# Mutations in a minibinder against 3-oxoacyl-[acyl-carrier-protein] reductase

An asparagine interrupts the hydrophobic side chains of a β-strand in bacterial 3-oxoacyl-[acyl-carrier-protein] reductase. That strand, with the helices and loops around it, formed the site for a 72-residue minibinder. All structures were computed, and each outcome is a prediction drawn from a modeled interface rather than a measurement.

Target sequence: MSIILARISKYATQQMLKNGGGAIVNIASIHSITAVAGHVGYAASKHGVLGLTRNFGVEYASQNIRVNAVGPGYIDTPLLDELPAEQKQGLVSLHPIGRLGNAEEVAKLVLFLSSDEATFINGSYYNIDGGYTAI

Starting binder: MIELIIEIMRAIRKPIIELAKENGIDISAVFLHADEEDDDAPVLEVFAAPLDDEELDELRRRHPEIFEEYFQ

Predicted starting complex, target first:
């Protein structure tokens, strides 16, 4: 994780401590728990987000700060429409649900984890990937 | 790959902010951590807690580069 992440998280965490706690959600990746050939640095970095999530979740738990991560599959964006159709269909086929995700689906999980509805969820990783990582 | 990940993170950020407003969830910050000279993959980080306006203004003054997308 970069020095910028450490500085920004420090400021926000300090404010959370002053205000009696809160929640942090890191958007990681399906590649936080799987390999992706040819992208070792990316995979290692995304696996590291899980470690940071667990450690901060444990370290701040007594101060009412919960820290969790989500792991999205491929999300349909305009950049993917620039791919050849066969290549985009290849990405789709990696998701057993038979489609890419949309940004709103991920956002809803993030908000649930951020909300007062998720008070016993801490240090966790939740894939949201249409079954990508289940196979 | 990095360009696609940044696009996905930006796409996710927007409905987080919009739905948080609709559901009364206090999202204090949403940071996209991406550095082309860093080996780390981009990370979107969401902070849900009340921040007072003075703390937000101080953070904006000290780190203007991180506030462009979610405090406007």
């Amino acid at each position: 994780m970069s020095i910028i992440l450490a500085r920004i998280s420090k400021y926000a965490t300090q404010q959370m401590l002053k205000n009696g706690g809160g929640a942090i959600v890191n958007i990681a990746s399906i590649h936080s728990i799987t390999a992706v050939a040819g992208h070792v640095g990316y995979a290692a970095s995304k696996h590291g987000v899980l470690g940071l999530t667990r450690n901060f979740g444990v370290e701040y738990a007594s101060q009412n700060i919960r820290v969790n991560a989500v792991g999205p599959g491929y999300i349909d964006t305009p950049l993917l429409d620039e791919l050849p159709a066969e290549q985009k269909q290849g990405l789709v086929s990696l998701h057993p649900i038979g489609r890419l995700g949309n940004a709103e689906e991920v956002a809803k999980l993030v908000l649930f984890l951020s909300s007062d509805e998720a008070t016993f969820i801490n240090g966790s990783y939740y894939n949201i990937d249409g079954g990508y990582t289940a196979i | 790959m990095i360009e696609l990940i940044i696009e996905i993170m930006r796409a996710i950020r927007k409905p987080i902010i919009e739905l948080a407003k609709e559901n009364g969830i206090d999202i204090s910050a949403v940071f996209l951590h991406a550095d082309e000279e860093d080996d780390d993959a981009p990370v979107l980080e969401v902070f849900a807690a009340p921040l007072d306006d003075e703390e937000l203004d101080e953070l904006r003054r000290r780190h203007p580069e991180i506030f462009e997308e979610y405090f406007q």

In the starting model, the binder's second strand paired with target residues A23 to I27, which include the asparagine, N26. Its first helix ran from target Y42 and L79 to the target helix bearing A107 and L111.

## 1. A20S/L44W

The first variant, A20S/L44W, was computed to be unfavorable relative to the start. In the second strand, L44 had packed against target I27 and paired with its backbone, whereas W44 made no stable contact and the binder shifted. Helix position 20 only grazed target L111 as either residue, so the bulky tryptophan seemed the likelier cause.

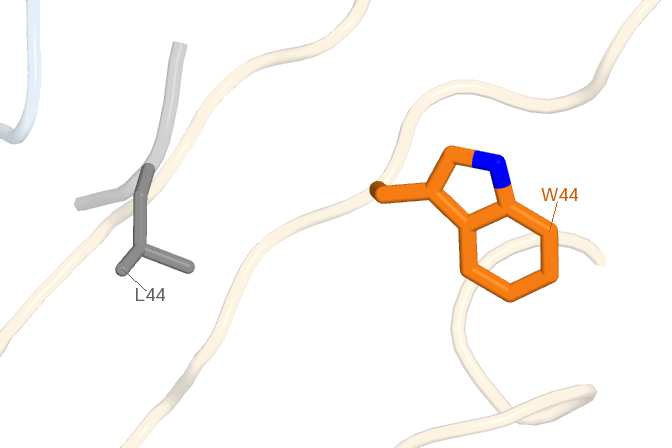
L44W, with the old binder laid onto the new pose, the old side chain gray and the new orange; target residues, blue in close-ups, are too distant to appear here. Only one of the repeated predictions is pictured each time, with dashes for its possible hydrogen bonds; the text goes by what most predictions agree on, which may be fewer bonds.

## 2. E45Q/P50K

E45Q/P50K was expected to enhance affinity and became the running best. In the second strand, Q45 kept the glutamate's hydrogen bond to target S9, added one to target N26 and packed against target L5. An amide can both donate and accept hydrogen bonds, which may suit these neutral polar partners. Loop residue K50 gained a backbone hydrogen bond to target N19, so either mutation could have contributed.

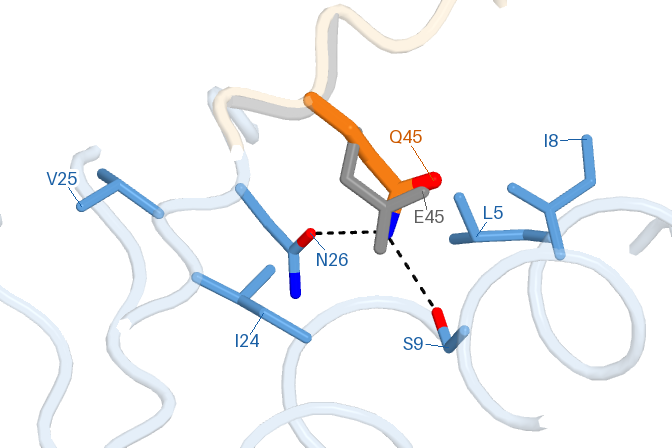
E45Q with target L5, I8, S9, I24, V25 and N26.

## 3. I16R/F47W

The predicted effect of I16R/F47W was strongly negative, and the binder could not be placed reliably. Helix residue I16 had rested on target A107 and V110, and strand residue F47 on target A12, M16 and I24. A charge in the first hydrophobic patch or a larger ring in the second may have disrupted packing.

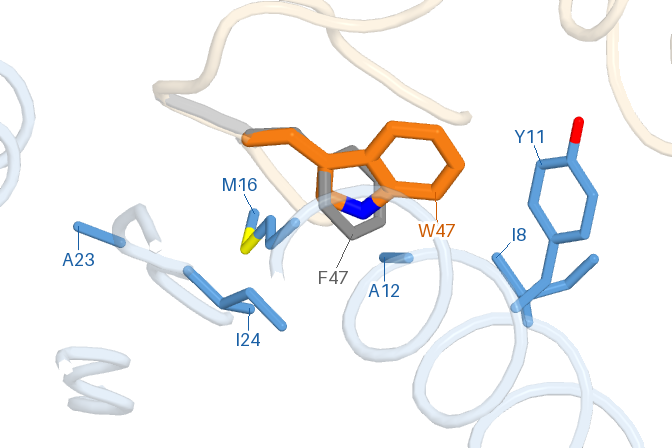
F47W with target I8, Y11, A12, M16, A23 and I24.

## 4. I16L/Q45E

I16L/Q45E was expected to reduce affinity. Leucine at helix position 16 kept contact with target V110 but traded target A107 for L111, which binder L19 and I27 no longer packed against. Restoring glutamate in the strand preserved the hydrogen bond to target S9 but removed that to N26. Both changes were plausible costs.

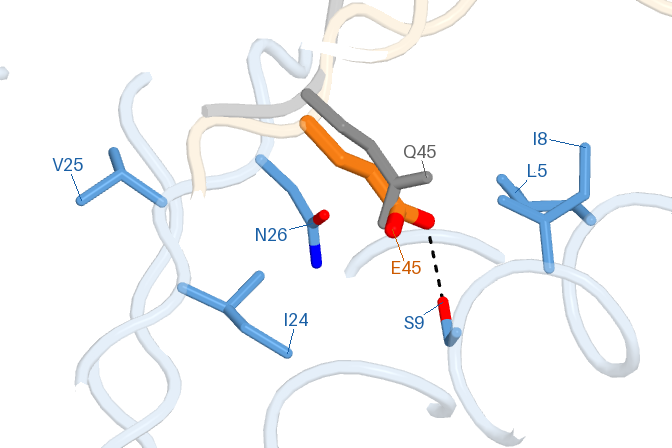
Q45E with target L5, I8, S9, I24, V25 and N26.

## 5. L19E/L44F

For L19E/L44F, the predicted effect was negative. In the first helix, E19 still touched target L111 but brought a negative charge near target E104, probably causing repulsion. F44 retained the strand's backbone pairing and packing with target I27, although binder M9 lost its contact there. Farther away, binder E7 lost its hydrogen bonds to target T77 and L79.

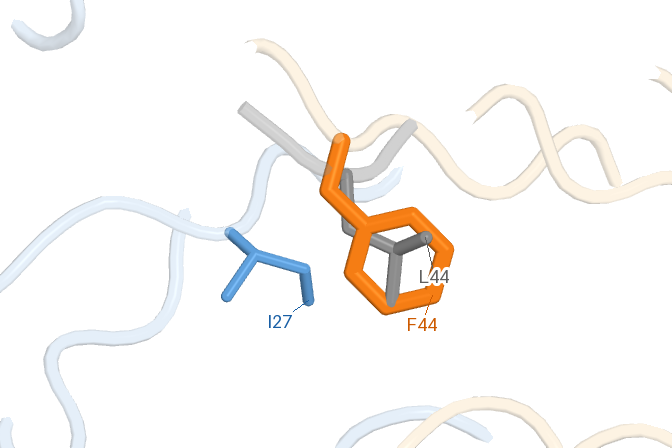
L44F beside target I27.

## 6. A41N/Q45W

A41N/Q45W was computed to be highly unfavorable. The small loop residue A41 had fitted against target Y42 and K46, while N41 merely brushed target M1. W45 gave up the hydrogen bonds to target S9 and N26 and paired with target I27, previously the partner of binder L44. This suggested that the strand had slipped out of register.

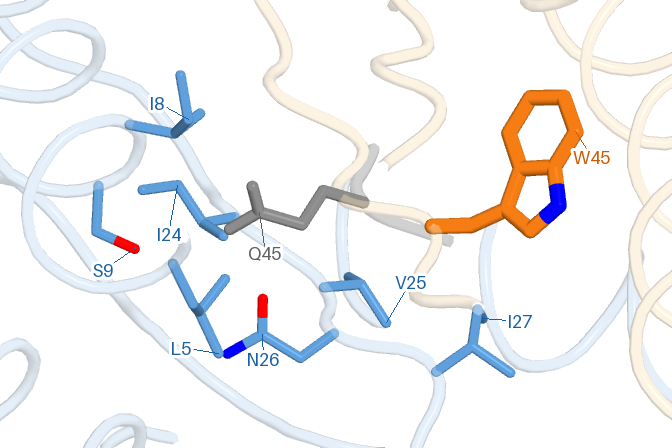
Q45W with target L5, I8, S9 and I24 through I27.

## 7. V43P/A48P

V43P/A48P was expected to reduce affinity greatly, and no dependable model of the complex emerged. At opposite ends of the second strand, V43 had touched target L5 and A48 had paired with the backbone of target A23. Proline lacks an amide hydrogen and restricts the backbone, so these mutations probably undermined strand pairing.

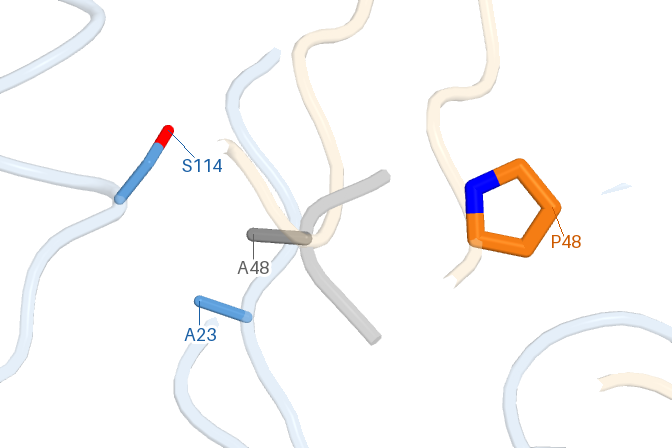
A48P near target A23 and S114, with the variant laid onto the earlier design's pose.

## 8. L4F/E7H/I27H

The triple mutation L4F/E7H/I27H had a large negative predicted effect. In the first helix, F4 kept the leucine's contacts with target Y74, L79 and L80. H7, however, lost the hydrogen bonds to target T77 and the L79 backbone, for which a carboxylate is probably better suited. Binder loop residue 27 also largely withdrew from target L111 on becoming polar.

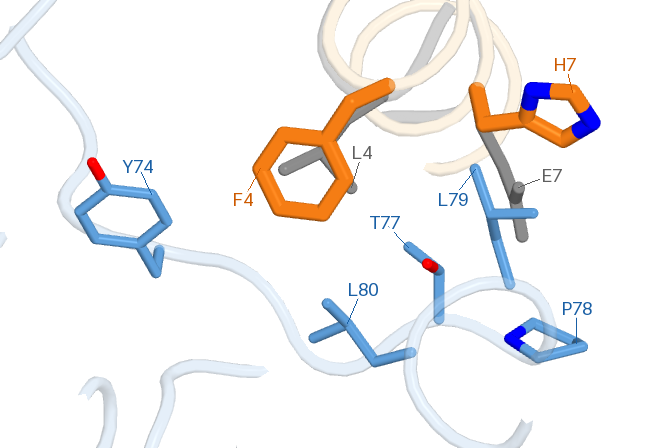
L4F and E7H with target Y74, T77, P78, L79 and L80.

## 9. I2R/H33L

I2R/H33L was computed to be favorable, and both mutations were carried forward. In the first strand, L33 kept the histidine's contacts with target L5 and I8 and also reached target M1. An aliphatic side chain plausibly matched this hydrophobic surface better. Helix position 2 had no persistent target contact before or after, though an indirect contribution from arginine could not be excluded.

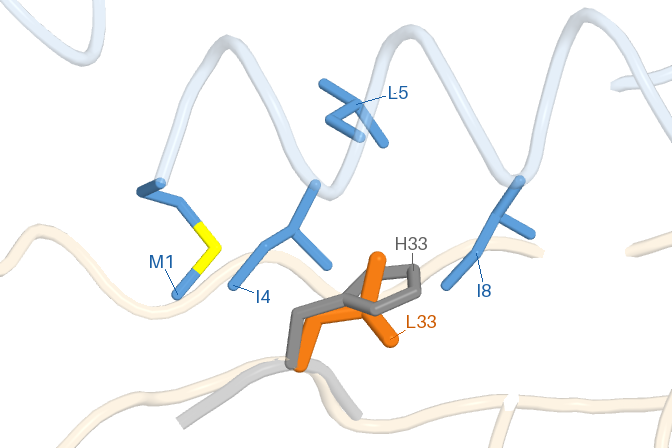
H33L with target M1, I4, L5 and I8.

## 10. I25K/V46T

I25K/V46T was expected to reduce affinity sharply. At the center of the second strand, V46 had paired with target V25 and packed against target V110. T46 lost these interactions and hydrogen-bonded to target N26 as the binder shifted. Threonine resembles valine in shape, so its hydroxyl may have been the difficulty. Loop residue K25 stayed on target L111 but placed a charge beside that nonpolar side chain.

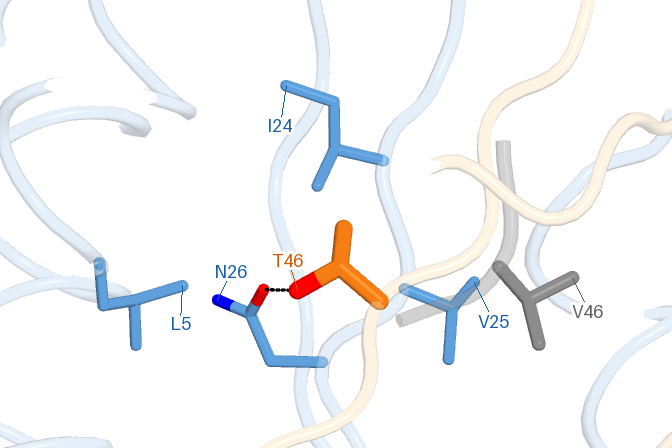
V46T with target L5, I24, V25 and N26, the old binder laid onto the new pose.

## 11. A48L/E65Y

With A48L/E65Y, the predicted effect was negative. L48 preserved the strand's pairing with target A23 and its contact with target S114. Loop residue Y65 remained on target I4 and added a hydrogen bond to target R7. Apart from binder I27 leaving target L111, the contacts offered little explanation.

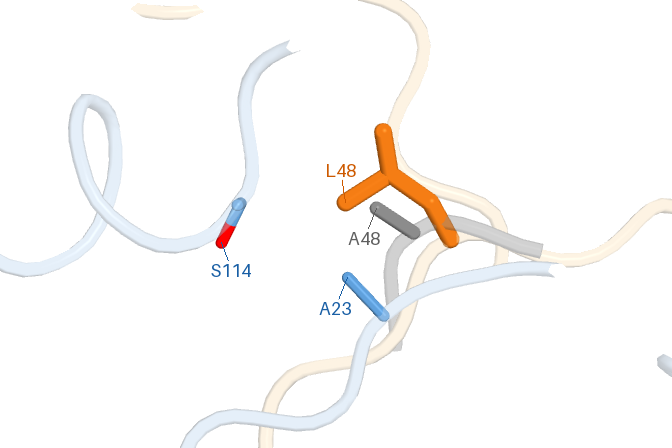
A48L beside target A23 and S114.

## 12. I12Q/A41R

I12Q/A41R was computed to be strongly unfavorable. In the first helix, Q12 lay against target A103 and V106 as isoleucine had, probably burying an amide without a hydrogen-bonding partner. In the loop, R41 kept contact with target Y42 but lost target K46, a poor neighbor for another positive charge.

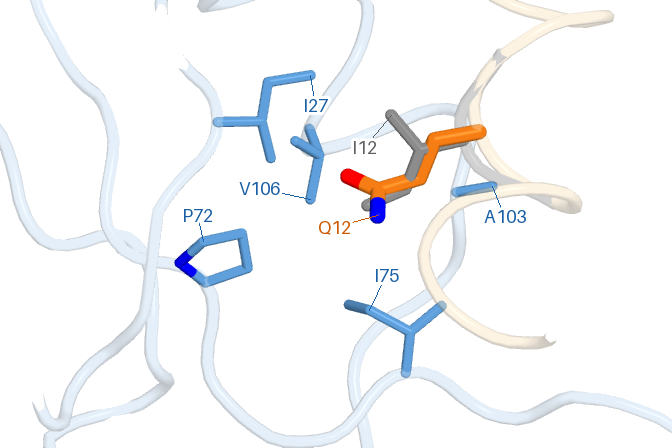
I12Q with target I27, P72, I75, A103 and V106.

## 13. D35W/Q45I

The pair D35W/Q45I was expected to reduce affinity. Tryptophan at loop position 35 packed against target M1, which aspartate had scarcely reached. In the strand, I45 still touched target L5 but could not form side-chain hydrogen bonds to target S9 and N26. The added packing apparently did not repay the lost contacts.

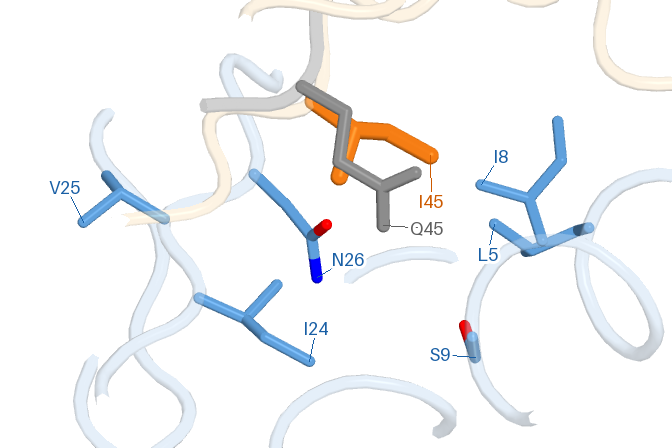
Q45I with target L5, I8, S9, I24, V25 and N26.

## 14. L33F/A48P

L33F/A48P had a negative predicted effect. The larger F33 lost the first strand's leucine contacts with target L5 and I8 and only skimmed target M1 and I4. P48 touched target M16 but no longer paired with target A23, consistent with its missing amide hydrogen. The milder result than in variant 7 hinted that V43P had added to the damage there.

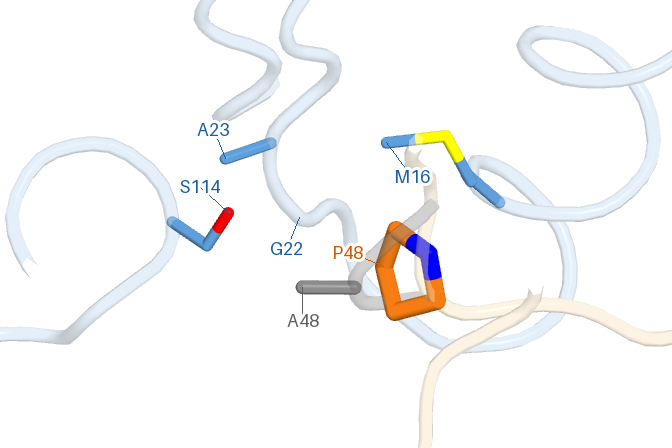
A48P with target M16, G22, A23 and S114.

## 15. I8R/A20G/L51W

I8R/A20G/L51W was expected to enhance affinity and became the running best. Loop residue L51 had hardly reached target Q15, whereas W51 packed against both A12 and Q15 on that target helix. In the binder's first helix, R8 kept the contact with target I75, presumably through its aliphatic stem, and position 20 remained marginal to target L111. The broad indole was the most evident gain, but its effect was not isolated.

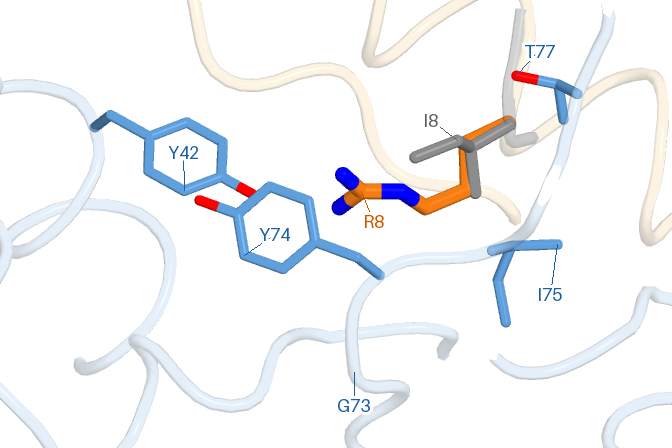
I8R with target Y42, G73, Y74, I75 and T77.

## 16. I16L/I66E

I16L/I66E was computed to be unfavorable. As in variant 4, L16 exchanged target A107 for L111, and binder I27 lost its contact with the latter, suggesting that isoleucine's branching fitted better. Loop residue 66 moved from target I8 to I4, now presenting a carboxylate to a hydrophobic surface.

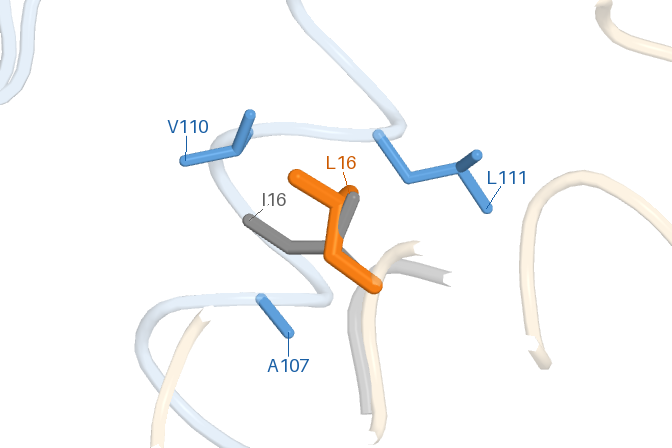
I16L with target A107, V110 and L111.

## 17. I16L/Q45A/F47L

The predicted effect of I16L/Q45A/F47L was strongly negative. L16 again moved toward target L111, and in the strand A45 lost the hydrogen bonds to target S9 and N26. L47 still touched target A12, M16 and I24 but may have filled the space less well than phenylalanine. New hydrogen bonds from binder R8 to target Y42 and binder E55 to target Q15 evidently did not compensate.

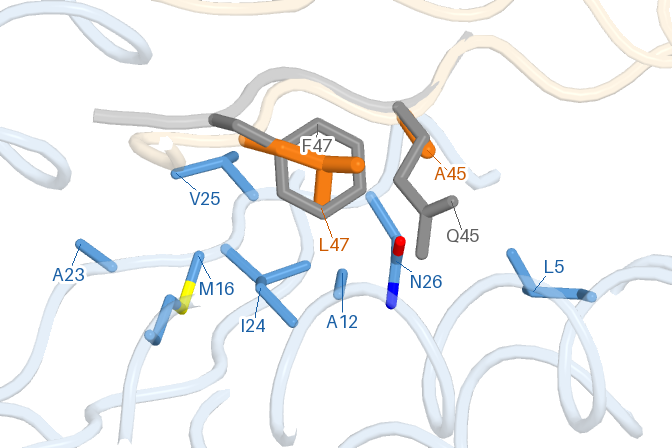
F47L and Q45A with target L5, A12, M16 and A23 through N26.

## The final design and the target's preferences

Variant 15 was the best overall. It carried I2R/I8R/A20G/H33L/E45Q/P50K/L51W and was computed to be far more favorable than the start, with a confidently modeled interface.

Final binder: MRELIIERMRAIRKPIIELGKENGIDISAVFLLADEEDDDAPVLQVFAAKWDDEELDELRRRHPEIFEEYFQ

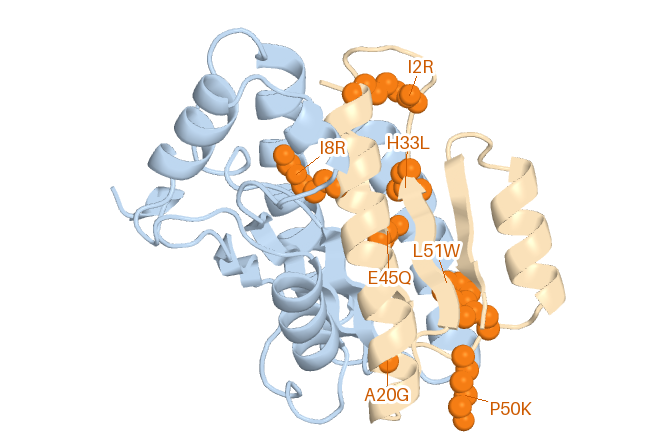
The final complex, with the target pale blue, the binder pale orange and side chains that differ from the start as orange spheres.

Because mutations were always combined, preferences at single positions remain inferences. The predictions favored an intact binder strand, with L44, V46 and A48 paired to the backbones of target I27, V25 and A23. Along it, they favored glutamine at 45 for target S9 and N26, and phenylalanine at 47 for the hydrophobic patch around target M16. Leucine at binder position 33 and tryptophan at 51 accompanied predicted gains and extended packing along the target's N-terminal segment.

On the binder's first helix, the predictions favored glutamate at 7 for target T77 and the L79 backbone, and isoleucines at 12 and 16 against the target helix from A103 to V110. In the binder's loops, they favored a small residue at 41 and nonpolar ones at 25, 27 and 66. They disfavored proline in the pairing strand, aromatic bulk at 44 or 45, polar side chains at 12, 16 or 46, and a negative charge at 19 beside target E104.